Target, the SsrA-binding protein from the Patescibacteria group: MRHFNRDSLDYHFIDKLEAGLALTGSDAKSLRTQTVQFANSKVEITNGQPVILNLHIPLYKYSQGQTIDTTRTRNLLLSQKQIAKLISYRHQKYMLIPIAIYLKGKWFKVEIGIGRKMKKYEKREKIRQKESEKGLM

Starting binder, a nanobody: QWQLVESGGGLVQAGGSLRLSCTASGFTISDNVTGWYRQTAGNEREWVAFIWSSGSTNYADSVKGRFTISRDNAKNTVYLQMNSLKPEDTAVYYCATYSYDPDDDDSWGQGTPVTVSS

Here is the predicted structure of the unmutated complex.
């Protein structure tokens, strides 16, 4: 099982790292059976704790009748060394973007990209370069 | 090698209390994120509480106000004080720590069963 954030393709990443994702049982079931939505999702350090914001995990079917915020803030599991690294990147104005959520052993994991959003010009130039490379073949 | 050993589970009446212990060997518990998960049969493990290396804590909504996680660095041990227990808290409770080494798996204890009778 792997959920990919297509919006991550709009970024140039200078580094990546893996975090644990703390989920309720119903969120874990939803990730196994349903599609997660990453629109506007990002990683931040709040009060020294790493979190993922605006990640939409749909309600698992039998949870209906409850008012649950499907985009509630969720905890990320990182070492102190990794948290310090992310804080340093945030001070340098890099964005922290979730790239993918997947299962590794018994843990749900998030791959986090550190980088900057490509401007429309930069994205167009990258597409032109790929087309030129294919045309030379 | 990294090991986590849980203890303190058992049978308790609803409204009662238990204190779980998790002792680490092979690593320093205060250098890592350590916490508790629980699992009922046929369901996913769900997080309960974590204590960060800084000493900050966070709890699942289902246990806030009833459970308290704490750490004793001299004993290399993390505790979960469980108060006002409900039958819904019946589960196998696992101590877990997140490994920052990409070549290592995260460490889990073997689990300690907790049964809350009505």
């Amino acid at each position: 099982m792997r959920h990919f954030n297509r919006d991550s393709l709009d970024y140039h990443f200078i580094d990546k790292l893996e975090a644990g994702l703390a989920l309720t049982g119903s969120d874990a079931k939803s990730l196994r059976t349903q599609t997660v939505q990453f629109a506007n999702s990002k990683v931040e350090i709040t009060n020294g704790q790493p979190v993922i914001l605006n990640l939409h995990i749909p309600l698992y079917k039998y949870s209906q009748g409850q008012t649950i915020d499907t985009t509630r803030t969720r905890n990320l599991l990182l070492s102190q060394k990794q948290i310090a690294k992310l804080i340093s990147y945030r001070h340098q104005k890099y964005m922290l973007i979730p790239i993918a959520i997947y299962l590794k052993g018994k843990w749900f994991k998030v791959e986090i990209g550190i980088g900057r959003k490509m401007k429309k010009y930069e994205k167009r130039e990258k597409i032109r370069q790929k087309e030129s490379e294919k045309g030379l073949m | 090698q990294w090991q986590l050993v849980e203890s303190g589970g058992g049978l308790v009446q609803a409204g009662g209390s238990l204190r779980l212990s998790c002792t680490a060997s092979g690593f320093t518990i205060s250098d890592n994120v350590t916490g508790w998960y629980r699992q009922t049969a046929g369901n996913e493990r769900e997080w309960v509480a974590f204590i960060w290396s800084s000493g900050s804590t966070n709890y699942a909504d289902s246990v806030k106000g009833r459970f308290t996680i704490s750490r004793d660095n001299a004993k290399n041990t993390v505790y979960l004080q469980m108060n006002s227990l409900k039958p819904e808290d019946t589960a196998v409770y696992y101590c877990a720590t997140y490994s920052y080494d990409p070549d290592d798996d995260d460490s889990w204890g073997q689990g300690t069963p907790v049964t809350v009778s009505s």

The site examined spanned target strands bearing hydrophobic Leu77 and Trp107, with adjoining loops and helices. Numbering is sequential along each chain, not an antibody scheme. All structures and binding effects were computed rather than measured, and may be mistaken. Each candidate was compared with the reference, the best design so far, initially a nanobody with no reliable placement on the target.

## Candidate 1

Once asparagine 58 to tyrosine (CDR2) and threonine 97 to isoleucine (CDR3) were introduced, the binder was predicted to grip more loosely than the reference. Neither design docked convincingly, so contacts offered no explanation.

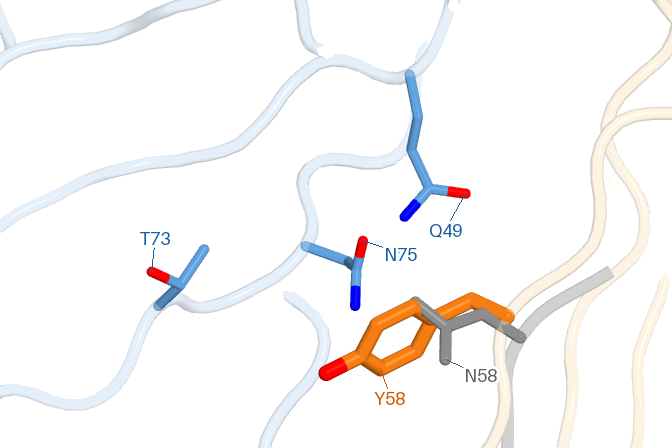
Asparagine 58 (old, gray) to tyrosine (new, orange), with target Gln49, Thr73 and Asn75 (blue). In every panel, a dashed line is a polar contact in that particular model; the discussion ignores those that don't recur across predictions.

## Candidate 2

In silico, phenylalanine 50 to methionine (CDR2) with aspartate 106 to valine (CDR3) lowered affinity. An aromatic ring and a charge were removed, and the placement stayed uncertain.

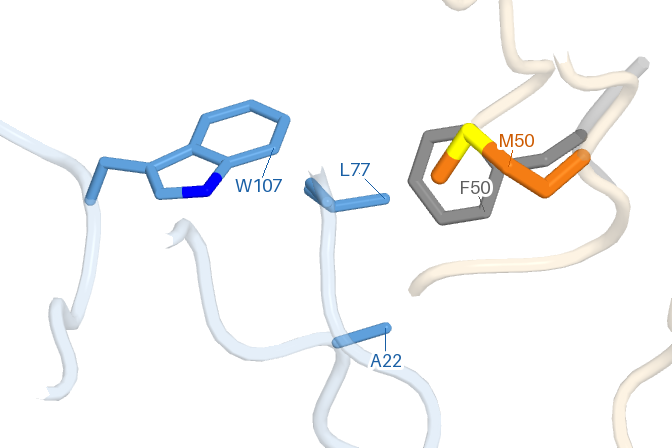
Phenylalanine 50 to methionine, with target Ala22, Leu77 and Trp107.

## Candidate 3

According to the prediction, valine 33 to serine (CDR1) and asparagine 58 to arginine made the binder worse at holding the target. This more polar pair yielded no dependable contacts to interpret.

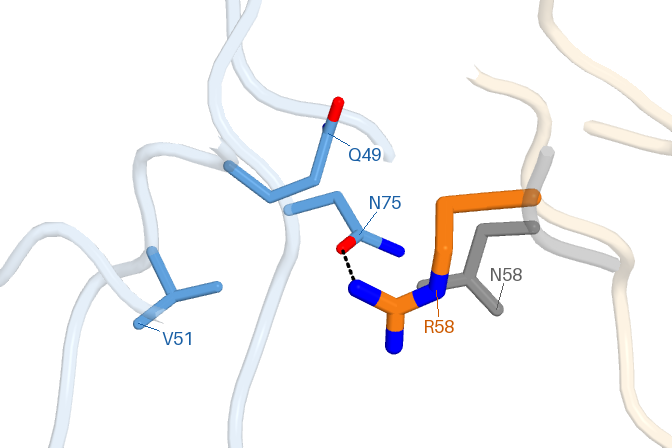
Asparagine 58 to arginine, with target Gln49, Val51 and Asn75.

## Candidate 4

With serine 53 to aspartate (CDR2) and tyrosine 98 to phenylalanine (CDR3), the modelled grip loosened. The effects of the added charge and the lost phenolic hydroxyl could not be separated.

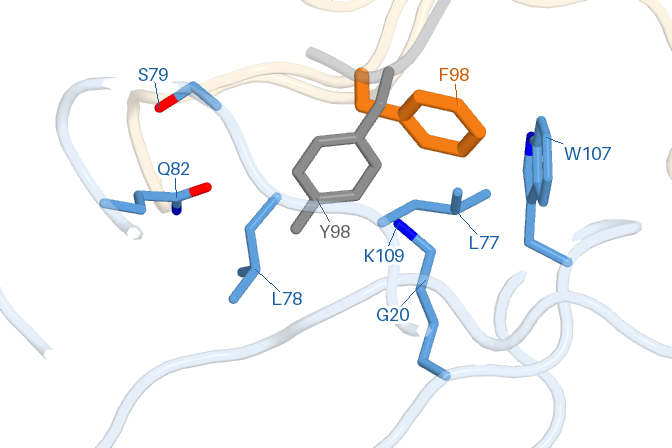
Tyrosine 98 to phenylalanine, with target Gly20, Leu77 and Trp107.

## Candidate 5

Tryptophan 52 to alanine (CDR2) with tyrosine 98 to threonine lowered computed affinity. Both removed large aromatic surfaces, though no trustworthy structure showed what these had touched.

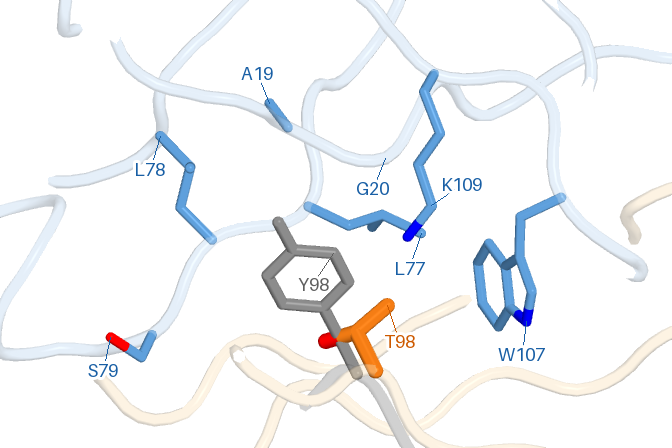
Tyrosine 98 to threonine, with target Ala19, Leu77 and Lys109.

## Candidate 6

Serine 56 to isoleucine (CDR2) and alanine 96 to methionine (CDR3) worsened the binder's predicted hold. Extra hydrophobic bulk did not settle its position.

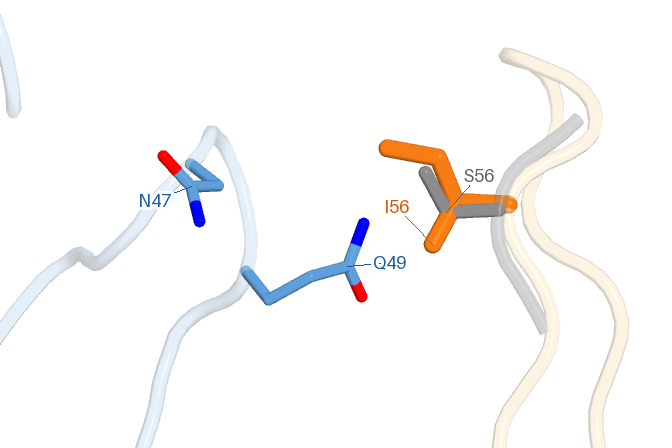
Serine 56 to isoleucine, with target Asn47 and Gln49.

## Candidate 7

After tryptophan 52 to phenylalanine and tyrosine 98 to glycine, the binder was expected to grip more loosely. Its docking remained unresolved, and the starting design was still the reference.

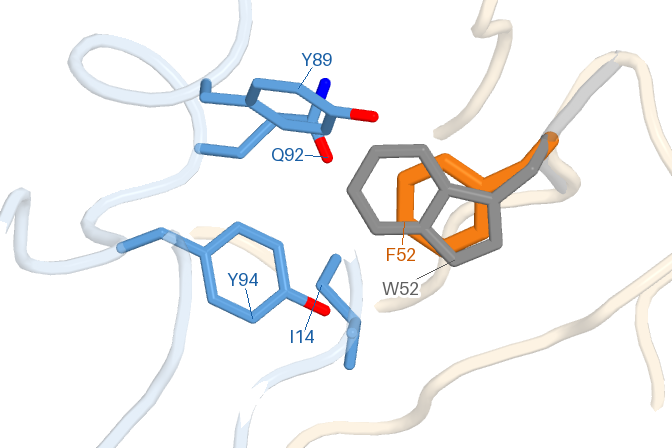
Tryptophan 52 to phenylalanine, the old binder overlaid on the new pose, with target Ile14, Tyr89 and Tyr94.

## Candidate 8

In silico, threonine 57 to isoleucine (CDR2) with tyrosine 100 to alanine (CDR3) raised affinity greatly. A credible complex emerged, in which binder Ala100 rested against target Gln82 and binder Ile57 only grazed target Gln49.

The bulky tyrosine may have kept CDR3 from seating beside the target helix, where a methyl group fitted, but neither mutation was tested alone. Both were carried into the new reference.

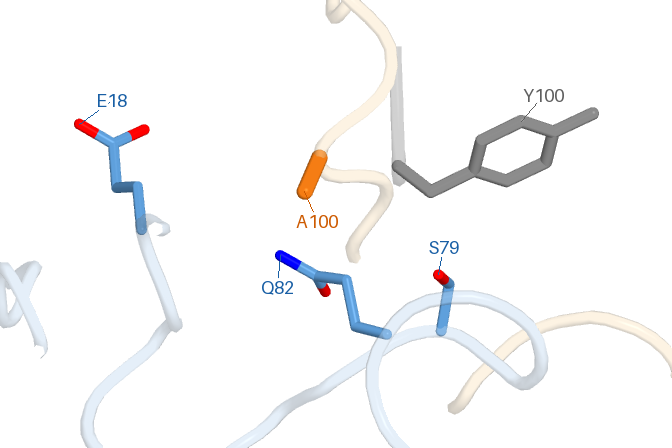
Tyrosine 100 to alanine, with target Glu18, Ser79 and Gln82.

## Candidate 9

According to the prediction, tryptophan 52 to leucine and tyrosine 98 to threonine made the binder far worse at holding the target. In the reference, binder Trp52 lay against target Gln49, Pro50 and Asn75 and hydrogen-bonded to the backbone of target Leu76. Binder Tyr98 covered target Ala19, Gly20, Leu77, Leu78 and Lys109 and bonded to the backbone of target Glu18.

The candidate lost its defined placement. Leucine's side chain cannot hydrogen-bond and threonine lacks tyrosine's reach, so one or both anchors had probably gone.

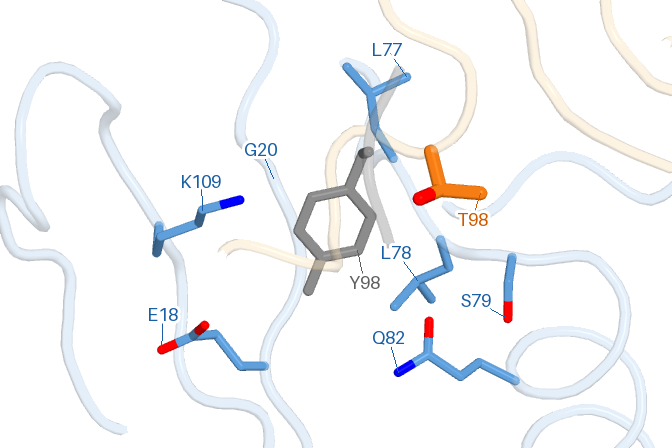
Tyrosine 98 to threonine, with target Glu18, Gly20, Leu77 and Lys109.

## Candidate 10

Once valine 33 to tyrosine and serine 53 to histidine were made, the predicted grip was much looser. Binder Val33 had nestled against target Leu77 and Leu78, and binder Ser53 against target Gln80. With rings at both positions no reliable complex remained, suggesting too little room for at least one.

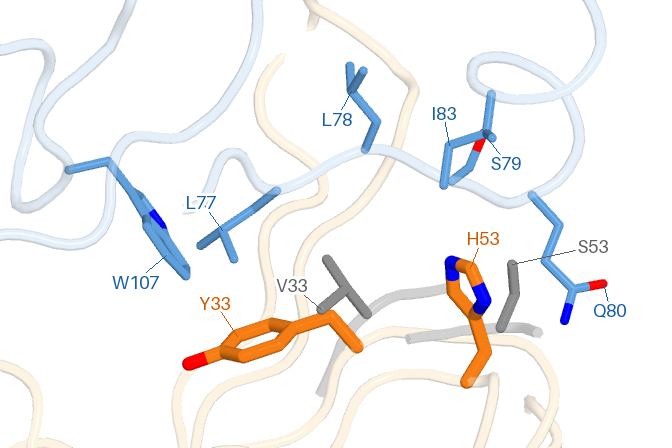
Valine 33 to tyrosine and serine 53 to histidine, with target Leu77, Leu78 and Gln80.

## Candidate 11

Valine 33 to proline with serine 53 to glycine raised computed affinity. Binder Pro33, compact and nonpolar like valine, kept the contacts with target Leu77 and Leu78. Binder Gly53 only brushed target Gln80, but neighbouring binder Ser54 gained a backbone hydrogen bond to that glutamine.

Packing was lost between binder Trp52 and target Pro50, and between binder Tyr98 and target Leu78. Glycine may have let the CDR2 backbone approach, while proline may have stiffened CDR1. The pair became part of the reference.

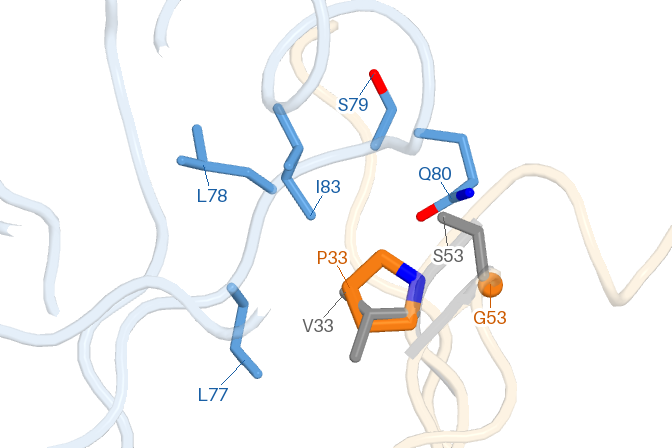
Valine 33 to proline and serine 53 to glycine, with target Leu77, Leu78 and Gln80.

## Candidate 12

Asparagine 32 to aspartate (CDR1) and tyrosine 98 to glycine left the binder far worse at holding the target in the model. Binder Asn32 had scarcely reached target Ser79, whereas binder Tyr98 had spread across the target strands, including Leu77 and Trp107. The candidate could not be placed reliably. Losing the ring seemed the likelier cause, although the new charge could have contributed.

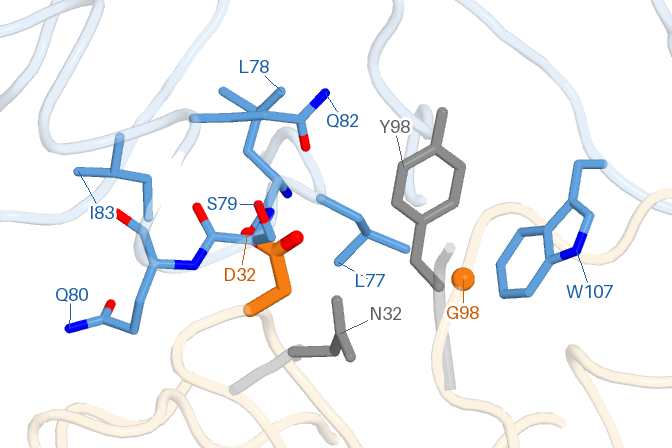
Tyrosine 98 to glycine and asparagine 32 to aspartate, overlaid on the earlier pose, with target Leu77, Ser79 and Trp107.

## Candidate 13

With asparagine 32 to tyrosine and proline 102 to glutamate (CDR3), the binder was predicted to grip more tightly. Binder Tyr32 turned a marginal touch on target Ser79 into packing, while binder position 102 made no lasting contact before or after.

The backbone of binder Gly53 gained a hydrogen bond to target Gln80, and binder Tyr98 switched its bond from the backbone of target Glu18 to the side chain. The new ring plausibly steadied the loops, though an indirect effect of replacing proline remained possible. Both mutations joined the reference.

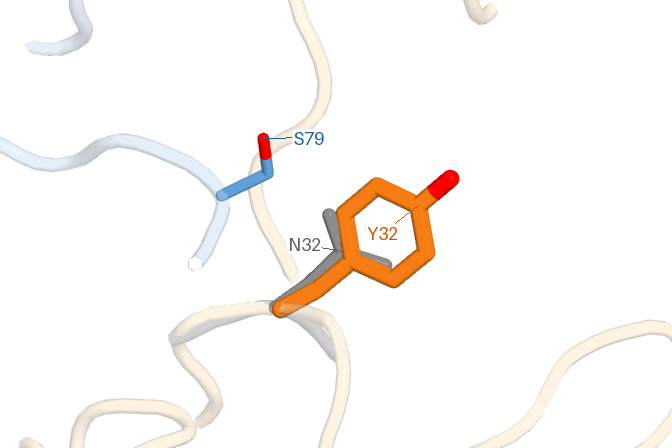
Asparagine 32 to tyrosine, with target Ser79.

## Candidate 14

In silico, tyrosine 32 to threonine with aspartate 104 to valine (CDR3) lowered affinity. The shorter binder Thr32 only skimmed target Ser79. Binder Asp104 had sat against target Gly105 and hydrogen-bonded to the backbone of target Lys106; nonpolar valine kept neither contact.

The bond from binder Gly53 to target Gln80 also disappeared, and binder Tyr98 returned to the backbone of target Glu18. Either mutation could have accounted for the decline.

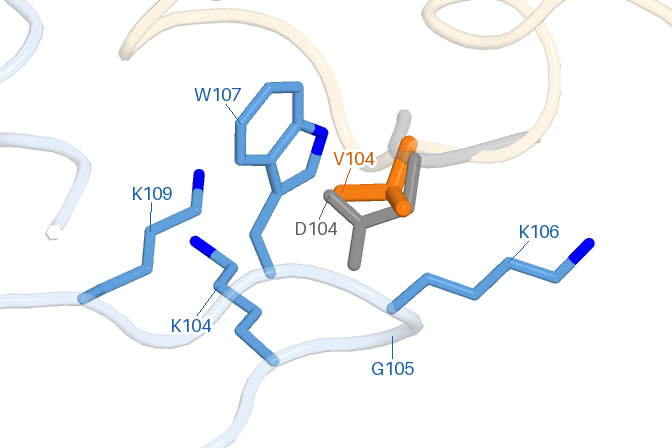
Aspartate 104 to valine, with target Gly105, Lys106 and Trp107.

## Candidate 15

According to the prediction, tryptophan 52 to tyrosine and aspartate 105 to glutamate (CDR3) left the binder's hold about the same. Binder Tyr52 lost target Asn75 but retained the reference's packing against target Gln49, Pro50 and Leu77 and its bond to the backbone of target Leu76. Another aromatic hydrogen-bond donor apparently sufficed. Binder Glu105 gave up only a faint touch on target Lys106. The reference was unchanged.

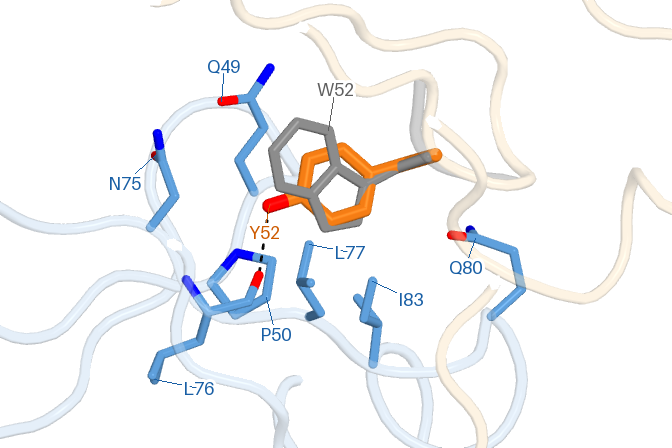
Tryptophan 52 to tyrosine, with target Gln49, Pro50, Asn75 and Leu76.

## Candidate 16

Once tyrosine 32 to histidine and glycine 53 to serine were made, the modelled grip loosened. Binder His32 hardly met target Ser79. Binder Ser53 pressed against target Gln80, and the backbone bonds from binder positions 53 and 54 to that residue vanished, perhaps because serine held the loop away. Binder Tyr98 also lost its bond to target Glu18, and binder Glu44 its packing against target Gly25. Neither mutation was kept.

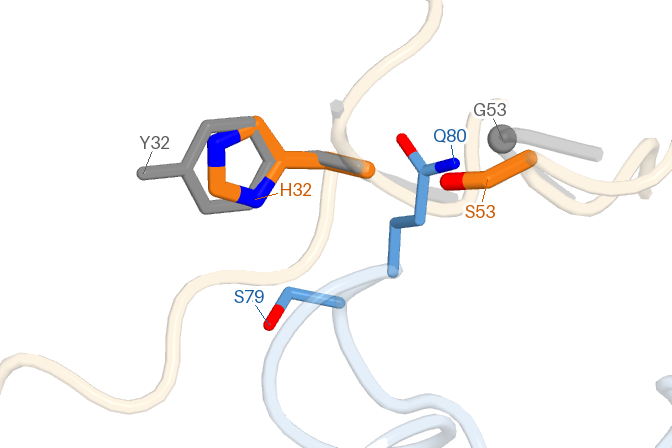
Glycine 53 to serine and tyrosine 32 to histidine, with target Ser79 and Gln80.

## The resulting design

Candidate 13 was the best overall, predicted to bind far better than the start: QWQLVESGGGLVQAGGSLRLSCTASGFTISDYPTGWYRQTAGNEREWVAFIWGSGSINYADSVKGRFTISRDNAKNTVYLQMNSLKPEDTAVYYCATYSADEDDDDSWGQGTPVTVSS

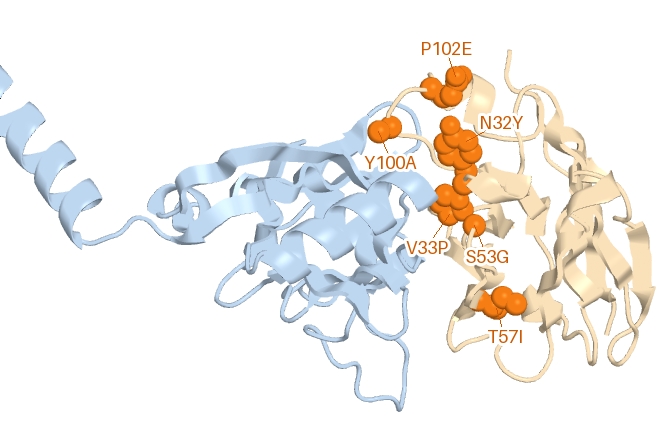
The final complex, target pale blue and binder pale orange, with side chains that differ from the start as orange spheres.

The binder had acquired Tyr32, Pro33, Gly53, Ile57, Ala100 and Glu102, always in pairs, so individual contributions remained inferences. Its unchanged framework also contributed: Glu44 formed a salt bridge with target Arg32, Trp47 paired backbones with target Leu23, and Tyr37 and Trp108 lay against target Trp107.

The predictions favored hydrogen-bonding aromatics around target Leu77, namely tyrosine at binder position 98 and tryptophan or tyrosine at 52. Around that core, they favored tyrosine at 32 against target Ser79, compact proline at 33 against the target leucines, glycine at 53 for backbone bonding to target Gln80, small alanine at 100, and aspartate at 104 for the backbone of target Lys106. They disfavored designs that stripped the central aromatic rings, crowded binder positions 33 and 53, or made 104 nonpolar.